# Side-chain changes in a nanobody designed against the ARF7 PB1 domain

The target is the PB1 domain of auxin response factor 7 from Arabidopsis thaliana.

Target sequence: RTYTKVQKRGSVGRSIDVNRYRGYDELRHDLARMFGIEGQLEDPQTSDWKLVYVDHENDILLVGDDPWEEFVNCVQSIKILSSAEVQQMSLDGN

Starting nanobody, numbered sequentially rather than by an antibody scheme: QVQLVESGGALVQPGGSLRLSCAASGFTVSTNDMRWYRQAPGKEREWVAGIWSRVNIISYEDSVEGRFTISRDDARNTVYLQMNSLKPEDTAVYYCAAKDGYRGRRGKDYWGQGTQVTVSS

Co-folded model of the target and the binder:
Amino acid sequence: RTYTKVQKRGSVGRSIDVNRYRGYDELRHDLARMFGIEGQLEDPQTSDWKLVYVDHENDILLVGDDPWEEFVNCVQSIKILSSAEVQQMSLDGN
Amino acid sequence: QVQLVESGGALVQPGGSLRLSCAASGFTVSTNDMRWYRQAPGKEREWVAGIWSRVNIISYEDSVEGRFTISRDDARNTVYLQMNSLKPEDTAVYYCAAKDGYRGRRGKDYWGQGTQVTVSS
Repeated sequence: RTYTKVQKRGSVGRSIDVNRYRGYDELRHDLARMFGIEGQLEDPQTSDWKLVYVDHENDILLVGDDPWEEFVNCVQSIKILSSAEVQQMSLDGN
Repeated sequence: QVQLVESGGALVQPGGSLRLSCAASGFTVSTNDMRWYRQAPGKEREWVAGIWSRVNIISYEDSVEGRFTISRDDARNTVYLQMNSLKPEDTAVYYCAAKDGYRGRRGKDYWGQGTQVTVSS
């Protein structure tokens, strides 16, 4: 059984089996509960938290954009990211 | 009719710096996932860095983090890779790649032709 690491800055990482979930709604609810942010992942449109994953090609994607089965087959790790972590991105052009 | 054109590859001494450019036409860099890959002779192509527009994240492969910086100039529709503290192991053809991030994993991949970087004394 393949386990997926889930990381959130400032929290102990968890390992989950994404195959045990029936879909994104159940996954989001369980992750929010595990990391103490209930209500903050369940609607991807309304939160200061972004739920993203790294796939087997090292692409970073939003959780929820693809069919569930494709996600389950390609996910390597999941990250719960705050606005502060996202704001560390540099977009300087020379 | 999407086109990506890399430039800036050169021969450079170890410890030196180089900036690669990837000029895009036929699509917009600020709304797409933009990545750099590299391929050394006899090795598989490997991911180096990416700007993930849908999630507004930049990330790097471990061996280049802290030395390379990916950036974007939206006015010029161009992505850059600033490469500092270059090592012989960085010698490769560097490729710019793009994917329509709004289609998730189903987005089409576009690739440039590559630019050669050689780190040697």

All structures and binding effects here are computed predictions, not measurements.

## Position 105 in CDR3 and position 58 in CDR2

Applied to the starting design, R105K is predicted to be binding-neutral. The binder's R105 forms salt bridges with target D55 and E70, hydrogen bonds to D66 through the backbone, and lies against L61, D66, E70 and C74. Lysine keeps all of this except the E70 bridge. The pose also shifts: binder R106 lets go of target P67 and E70, while binder I51 and S53 reach target M89 and binder N56 pairs its backbone with that of target Q87. Either positive side chain seems workable in this acidic patch, and the starting design remains the current lead.

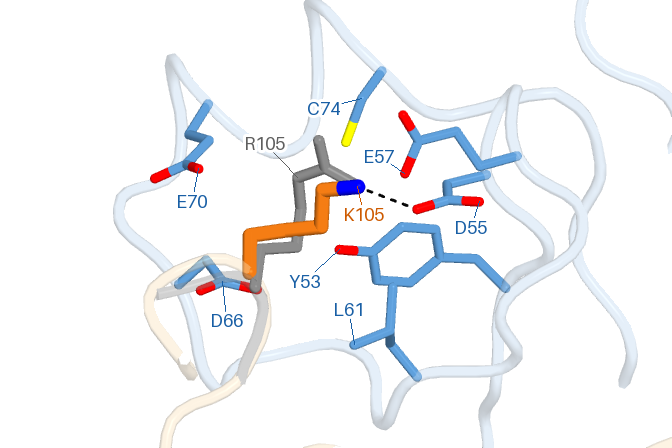
R105K, with the old side chain in gray, the new one in orange, and target Y53, D55, E57, L61, D66, E70 and C74 in blue. Only one of the repeated predictions is pictured each time, with dashes for its possible hydrogen bonds; only those that persist from model to model count as bonds in the text.

The complex with the I58W mutant is likely slightly looser than with the current lead. Binder I58, in CDR2, rests against target L91, an ordinary pairing of aliphatic side chains. The bulkier tryptophan may fit there less well, but the mutant has no reliable pose to check that against. Isoleucine stays.

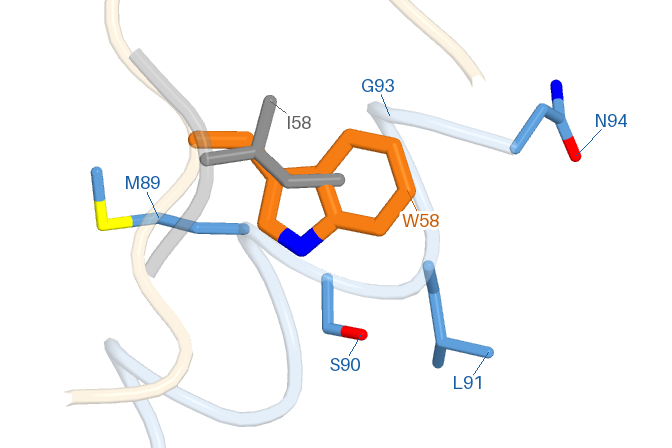
I58W, shown with target M89, S90, L91, G93 and N94.

The computed verdict on R105I is reduced binding. Isoleucine offers a hydrophobic surface, but it has no charge to answer target D55 and E70, and it is much shorter than arginine. This mutant cannot be placed on the target with confidence, so blaming the lost charge is an inference from the original contacts.

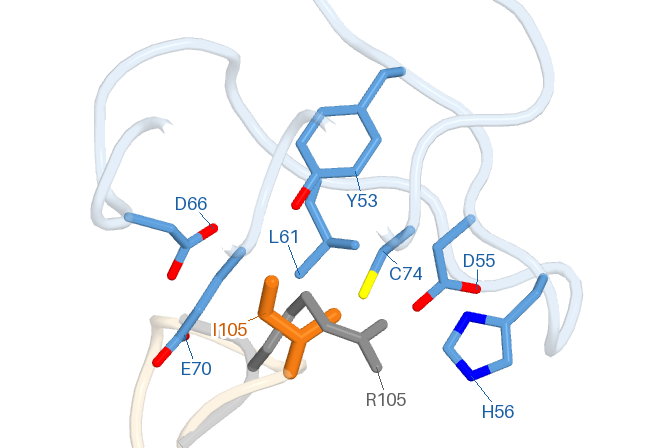
R105I, shown with target Y53, D55, H56, L61, D66, E70 and C74.

The R105L substitution also reduces predicted affinity, and its pose is likewise uncertain. Leucine branches farther from the backbone than isoleucine, so the previous result is unlikely to be just a matter of beta branching. With lysine tolerated and both aliphatic residues disfavored, hydrophobic contact with target L61 and C74 probably cannot replace a long, positive side chain. R105 is kept.

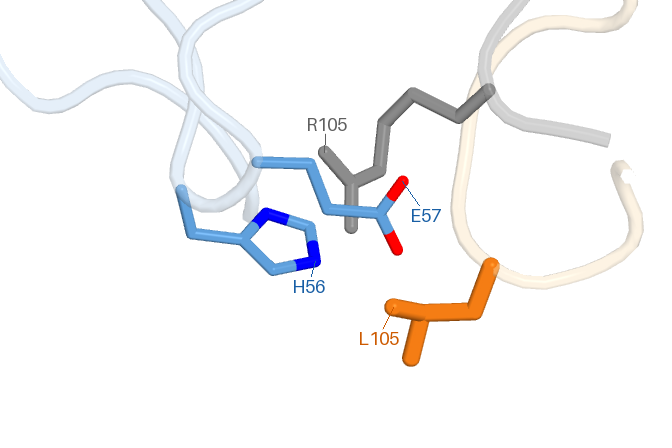
R105L, with the old binder laid onto the new pose and target H56 and E57 drawn.

## Position 55 in CDR2

Next is V55I, which is expected to bind about as strongly as the current lead. Binder V55 sits against target V52 and L62, a nonpolar patch, and isoleucine keeps only the L62 contact. Elsewhere, hydrogen bonds appear from binder Y37, W52 and N56 to target D59, I60 and S90, respectively, while the salt bridges from binder K99 to target D59 and binder R106 to target E70 disappear. The gains and losses apparently cancel, and the change is not carried forward.

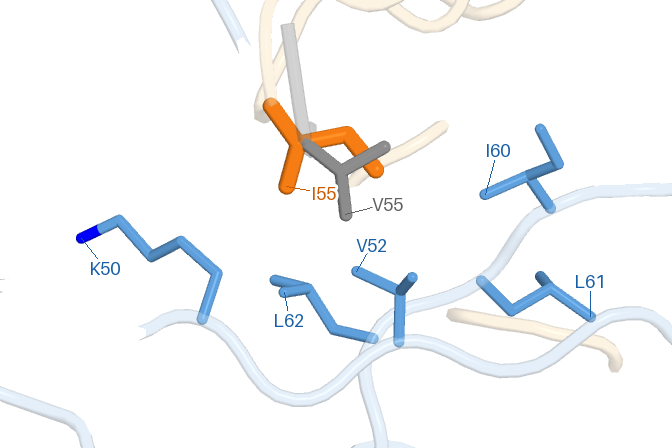
V55I, shown with target K50, V52, I60, L61 and L62.

Applied to the current lead, V55S disfavors binding in the prediction. Serine puts a small polar group where valine covered target V52 and L62, and no dependable pose emerges. Taken with the isoleucine result, this suggests that the position tolerates a little extra size but needs a hydrophobic side chain. Valine stays.

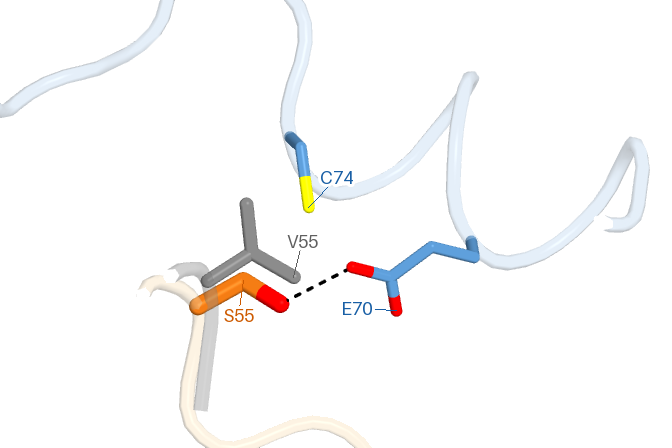
V55S, with the old binder laid onto the new pose and target E70 and C74 drawn.

## Positions 101 to 106 in CDR3 and position 52 in CDR2

The complex with the mutant bearing both G104K and R105E is likely looser than with the current lead. Binder G104 only grazes target L61, D65 and D66, while R105 pairs with target D55 and E70. A glutamate at 105 would face those acids with a like charge, which makes repulsion plausible. However, the pose is unresolved and the changes come together, so this mutant cannot divide the blame between them. Neither is kept.

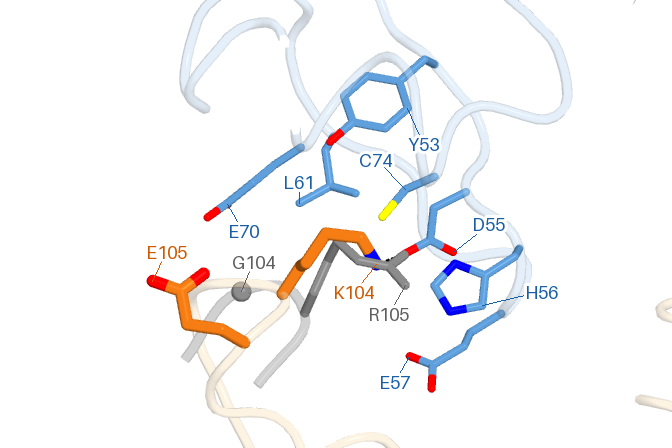
G104K and R105E, with the old binder laid onto the new pose and target Y53, D55, H56, E57, L61, E70 and C74 drawn.

For W52D, the predicted verdict is reduced binding. Binder W52 spreads its ring system over target N58, D59 and I60. Aspartate removes that broad surface and would bring a negative charge close to target D59. Either could matter, and without a trustworthy pose they cannot be separated. The current lead stands.

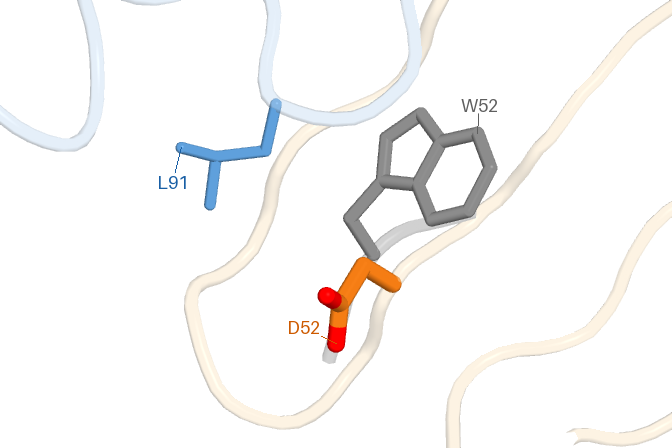
W52D, with the old binder laid onto the new pose and target L91 drawn.

The R106Y substitution lowers modelled affinity for the target. Binder R106 leans on target P67 and forms a salt bridge with E70, whereas the tyrosine mutant has no well-defined placement. That bridge also vanishes in the neutral R105K and V55I mutants, so its loss alone is a poor explanation. More likely, the loop benefits from positive charge near this acidic surface, or accommodates a rigid ring poorly. Arginine stays.

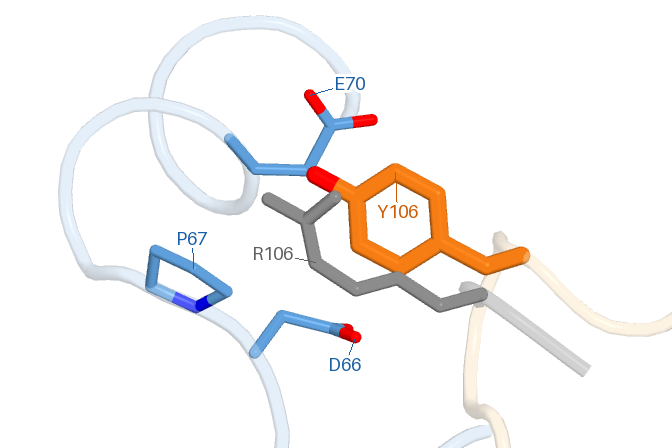
R106Y, shown with target D66, P67 and E70.

Evaluated alone, G104K gives a binder expected to bind more weakly than the current lead. Glycine makes only glancing contact with target L61, D65 and D66, and a lysine might seem a good partner for those aspartates. Yet the mutant yields no convincing pose, perhaps because the loop needs glycine's small size or backbone freedom. The change is dropped. Since it is unfavorable by itself, the earlier double mutant says little about R105E specifically.

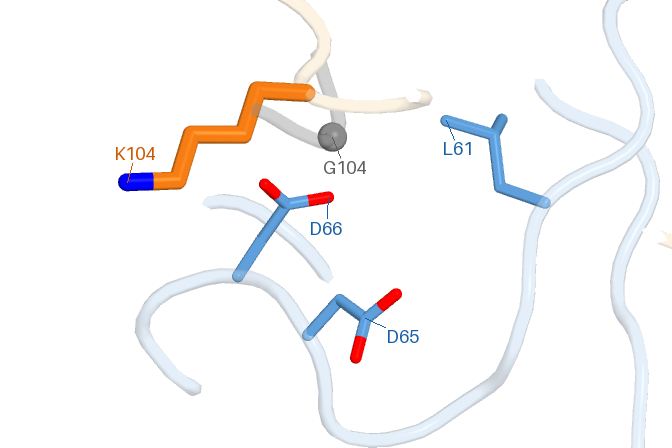
G104K, shown with target L61, D65 and D66.

Made in the current lead, R103K is computed to be binding-neutral. Both arginine and lysine merely brush target D66, and the charge is conserved. The pose does move: binder W47 meets target L91, binder I57 meets target V86, and binder I58 gains a backbone hydrogen bond with target Q87. In exchange, binder R105 loses target L61, and binder R106 loses target P67 and E70. With no net benefit, R103 is retained.

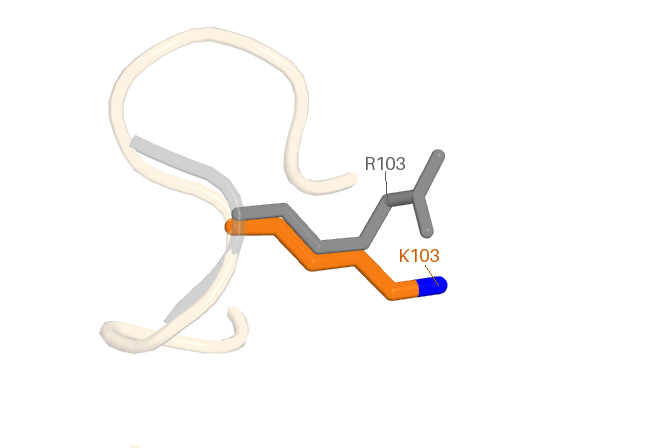
R103K, with no target residue close enough to be drawn.

The complex with the W52H mutant is likely looser than with the current lead. Histidine keeps a ring where tryptophan covered target N58, D59 and I60, but a smaller and more polar one, and the resulting pose is uncertain. Since histidine is not negatively charged, repulsion cannot explain both this result and W52D. Loss of nonpolar surface is the simpler shared reading. The change is set aside.

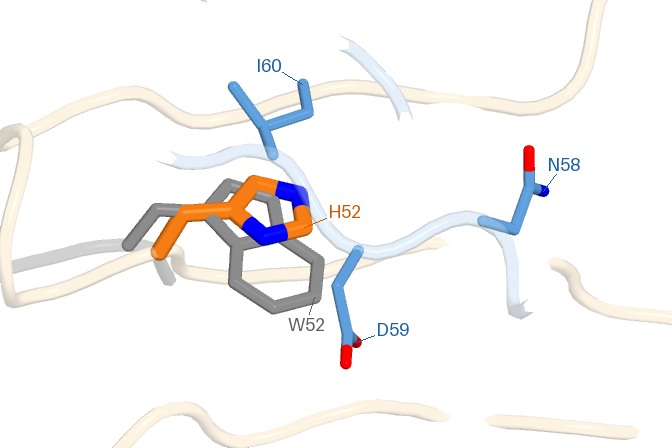
W52H, shown with target N58, D59 and I60.

The predicted verdict on W52F together with G101A is improved binding. Binder F52 still covers target D59 and I60, though it gives up N58, which fits the idea that a nonpolar ring suits this site. Binder position 101 has no consistent target contact as either glycine or alanine. Alanine might restrain CDR3, but neither change is tested alone, so neither can take the credit. Both go forward, and this mutant becomes the current lead.

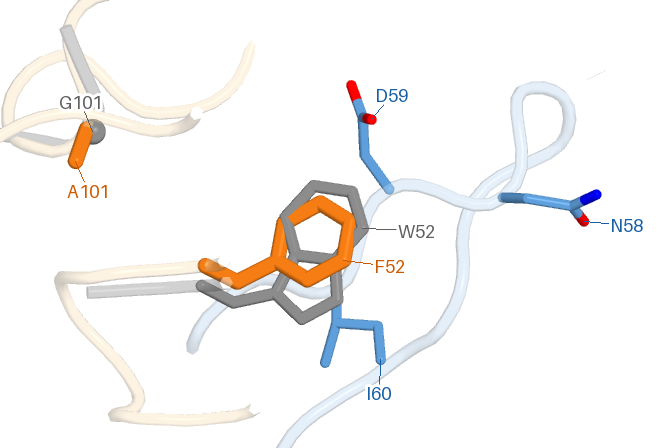
W52F and G101A, shown with target N58, D59 and I60.

## Position 56 in CDR2 and the target's C-terminal stretch

The N56G substitution enhances predicted affinity. Binder N56 rests on target V86, whereas glycine only skims K50, V86 and S90. The gains are among its neighbors: binder V55 makes a backbone hydrogen bond to target K50, binder I57 takes up the contact with target V86, and binder I58 forms a backbone-to-backbone hydrogen bond with target M89. Removing the side chain probably lets CDR2 settle closer to the target, so a residue can contribute less contact while its loop contributes more. N56G joins W52F and G101A in the current lead.

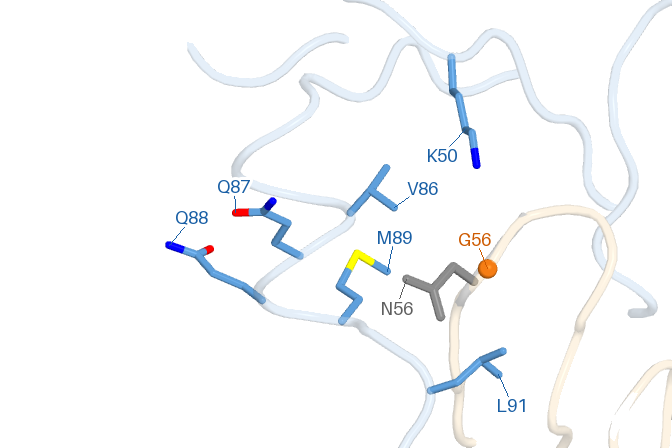
N56G, shown with target K50, V86, Q87, Q88, M89 and L91.

## Position 32 in CDR1 and position 105 in CDR3

Next is N32Y, and this binder is predicted to bind far more strongly than the current lead. Neither asparagine nor tyrosine at this position holds a steady contact with the target. The visible differences are in CDR3, where binder R106 gains a salt bridge with target D66 and binder R105 loses contact with target L61. Tyrosine may help organize the binder's own loops, but the contacts do not explain a gain this large. N32Y is added to the current lead.

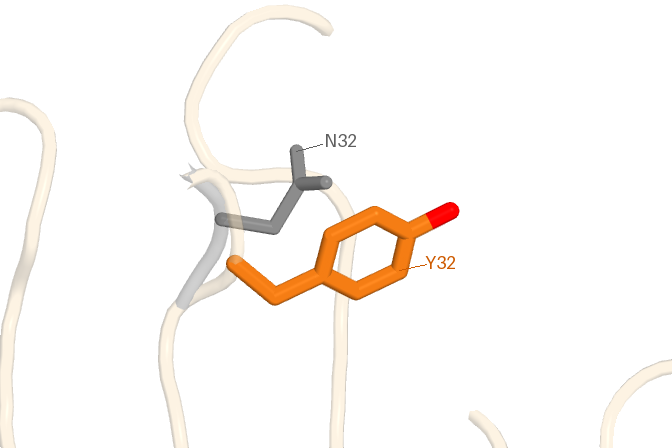
N32Y, with no target residue close enough to be drawn.

Applied to this updated lead, R105Y is predicted to disfavor binding. Tyrosine preserves the backbone hydrogen bond to target D66 and the packing against D66 and C74, and it adds packing and a hydrogen bond with E70. What it loses is the salt bridge to target D55. Meanwhile, binder R106 swaps its bridge from target D66 to E70 and settles against P67 and E70, and binder R72 leaves target L91. The new contacts evidently do not compensate. The D55 bridge is the likeliest key, since lysine preserves it and is the only tolerated replacement. R105 stays.

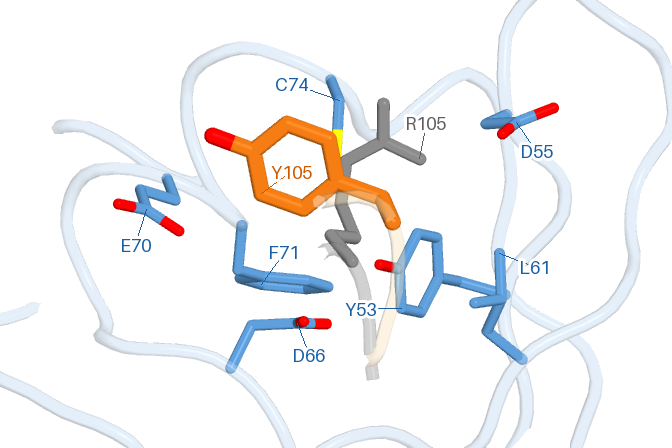
R105Y, shown with target Y53, D55, L61, D66, E70, F71 and C74.

## The interface as a whole

The best design carries N32Y, W52F, N56G and G101A. Its predicted binding is far better than that of the starting nanobody, and its interface is modelled with confidence.

Final sequence: QVQLVESGGALVQPGGSLRLSCAASGFTVSTYDMRWYRQAPGKEREWVAGIFSRVGIISYEDSVEGRFTISRDDARNTVYLQMNSLKPEDTAVYYCAAKDAYRGRRGKDYWGQGTQVTVSS

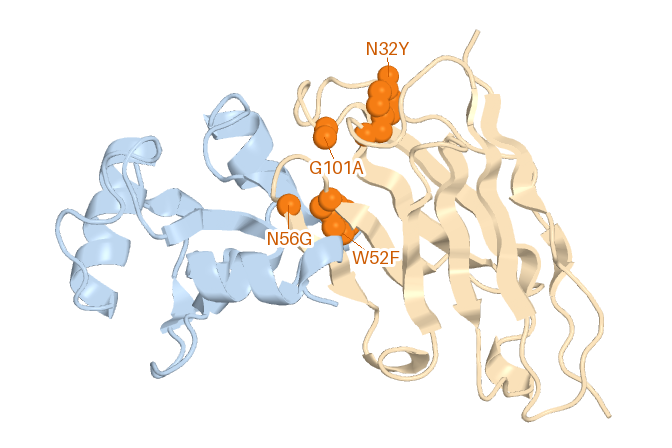
The whole final complex, with the target in pale blue, the binder in pale orange, and side chains that differ from the start as orange spheres.

The predictions favor a binder that meets this target's acidic surface with positive charge. Binder position 105 needs arginine or lysine, apparently to reach target D55, and arginine is preferred over tyrosine at 106, beside target D66. Binder R35 and K99 pair with target D59, binder R54 with target D65, and binder R45 with target E57, though none of these is tested by mutation. The like-charge approach of binder D109 to target E57 is also untested.

In CDR2, the predictions favor nonpolar side chains. That means phenylalanine or tryptophan at 52 over target D59 and I60, valine or isoleucine at 55 against target L62, and a slight preference for isoleucine over tryptophan at 58 beside target L91. They also favor residues that make little direct contact: glycine at 56 and 104 and, above all, tyrosine at 32. Alanine at 101 is supported only in combination with F52.

The changes to avoid in the binder, on these predictions, are those that remove the positive charge at 105 or 106, put smaller polar residues at 52 or 55, or place a lysine at 104 simply because acidic residues lie nearby.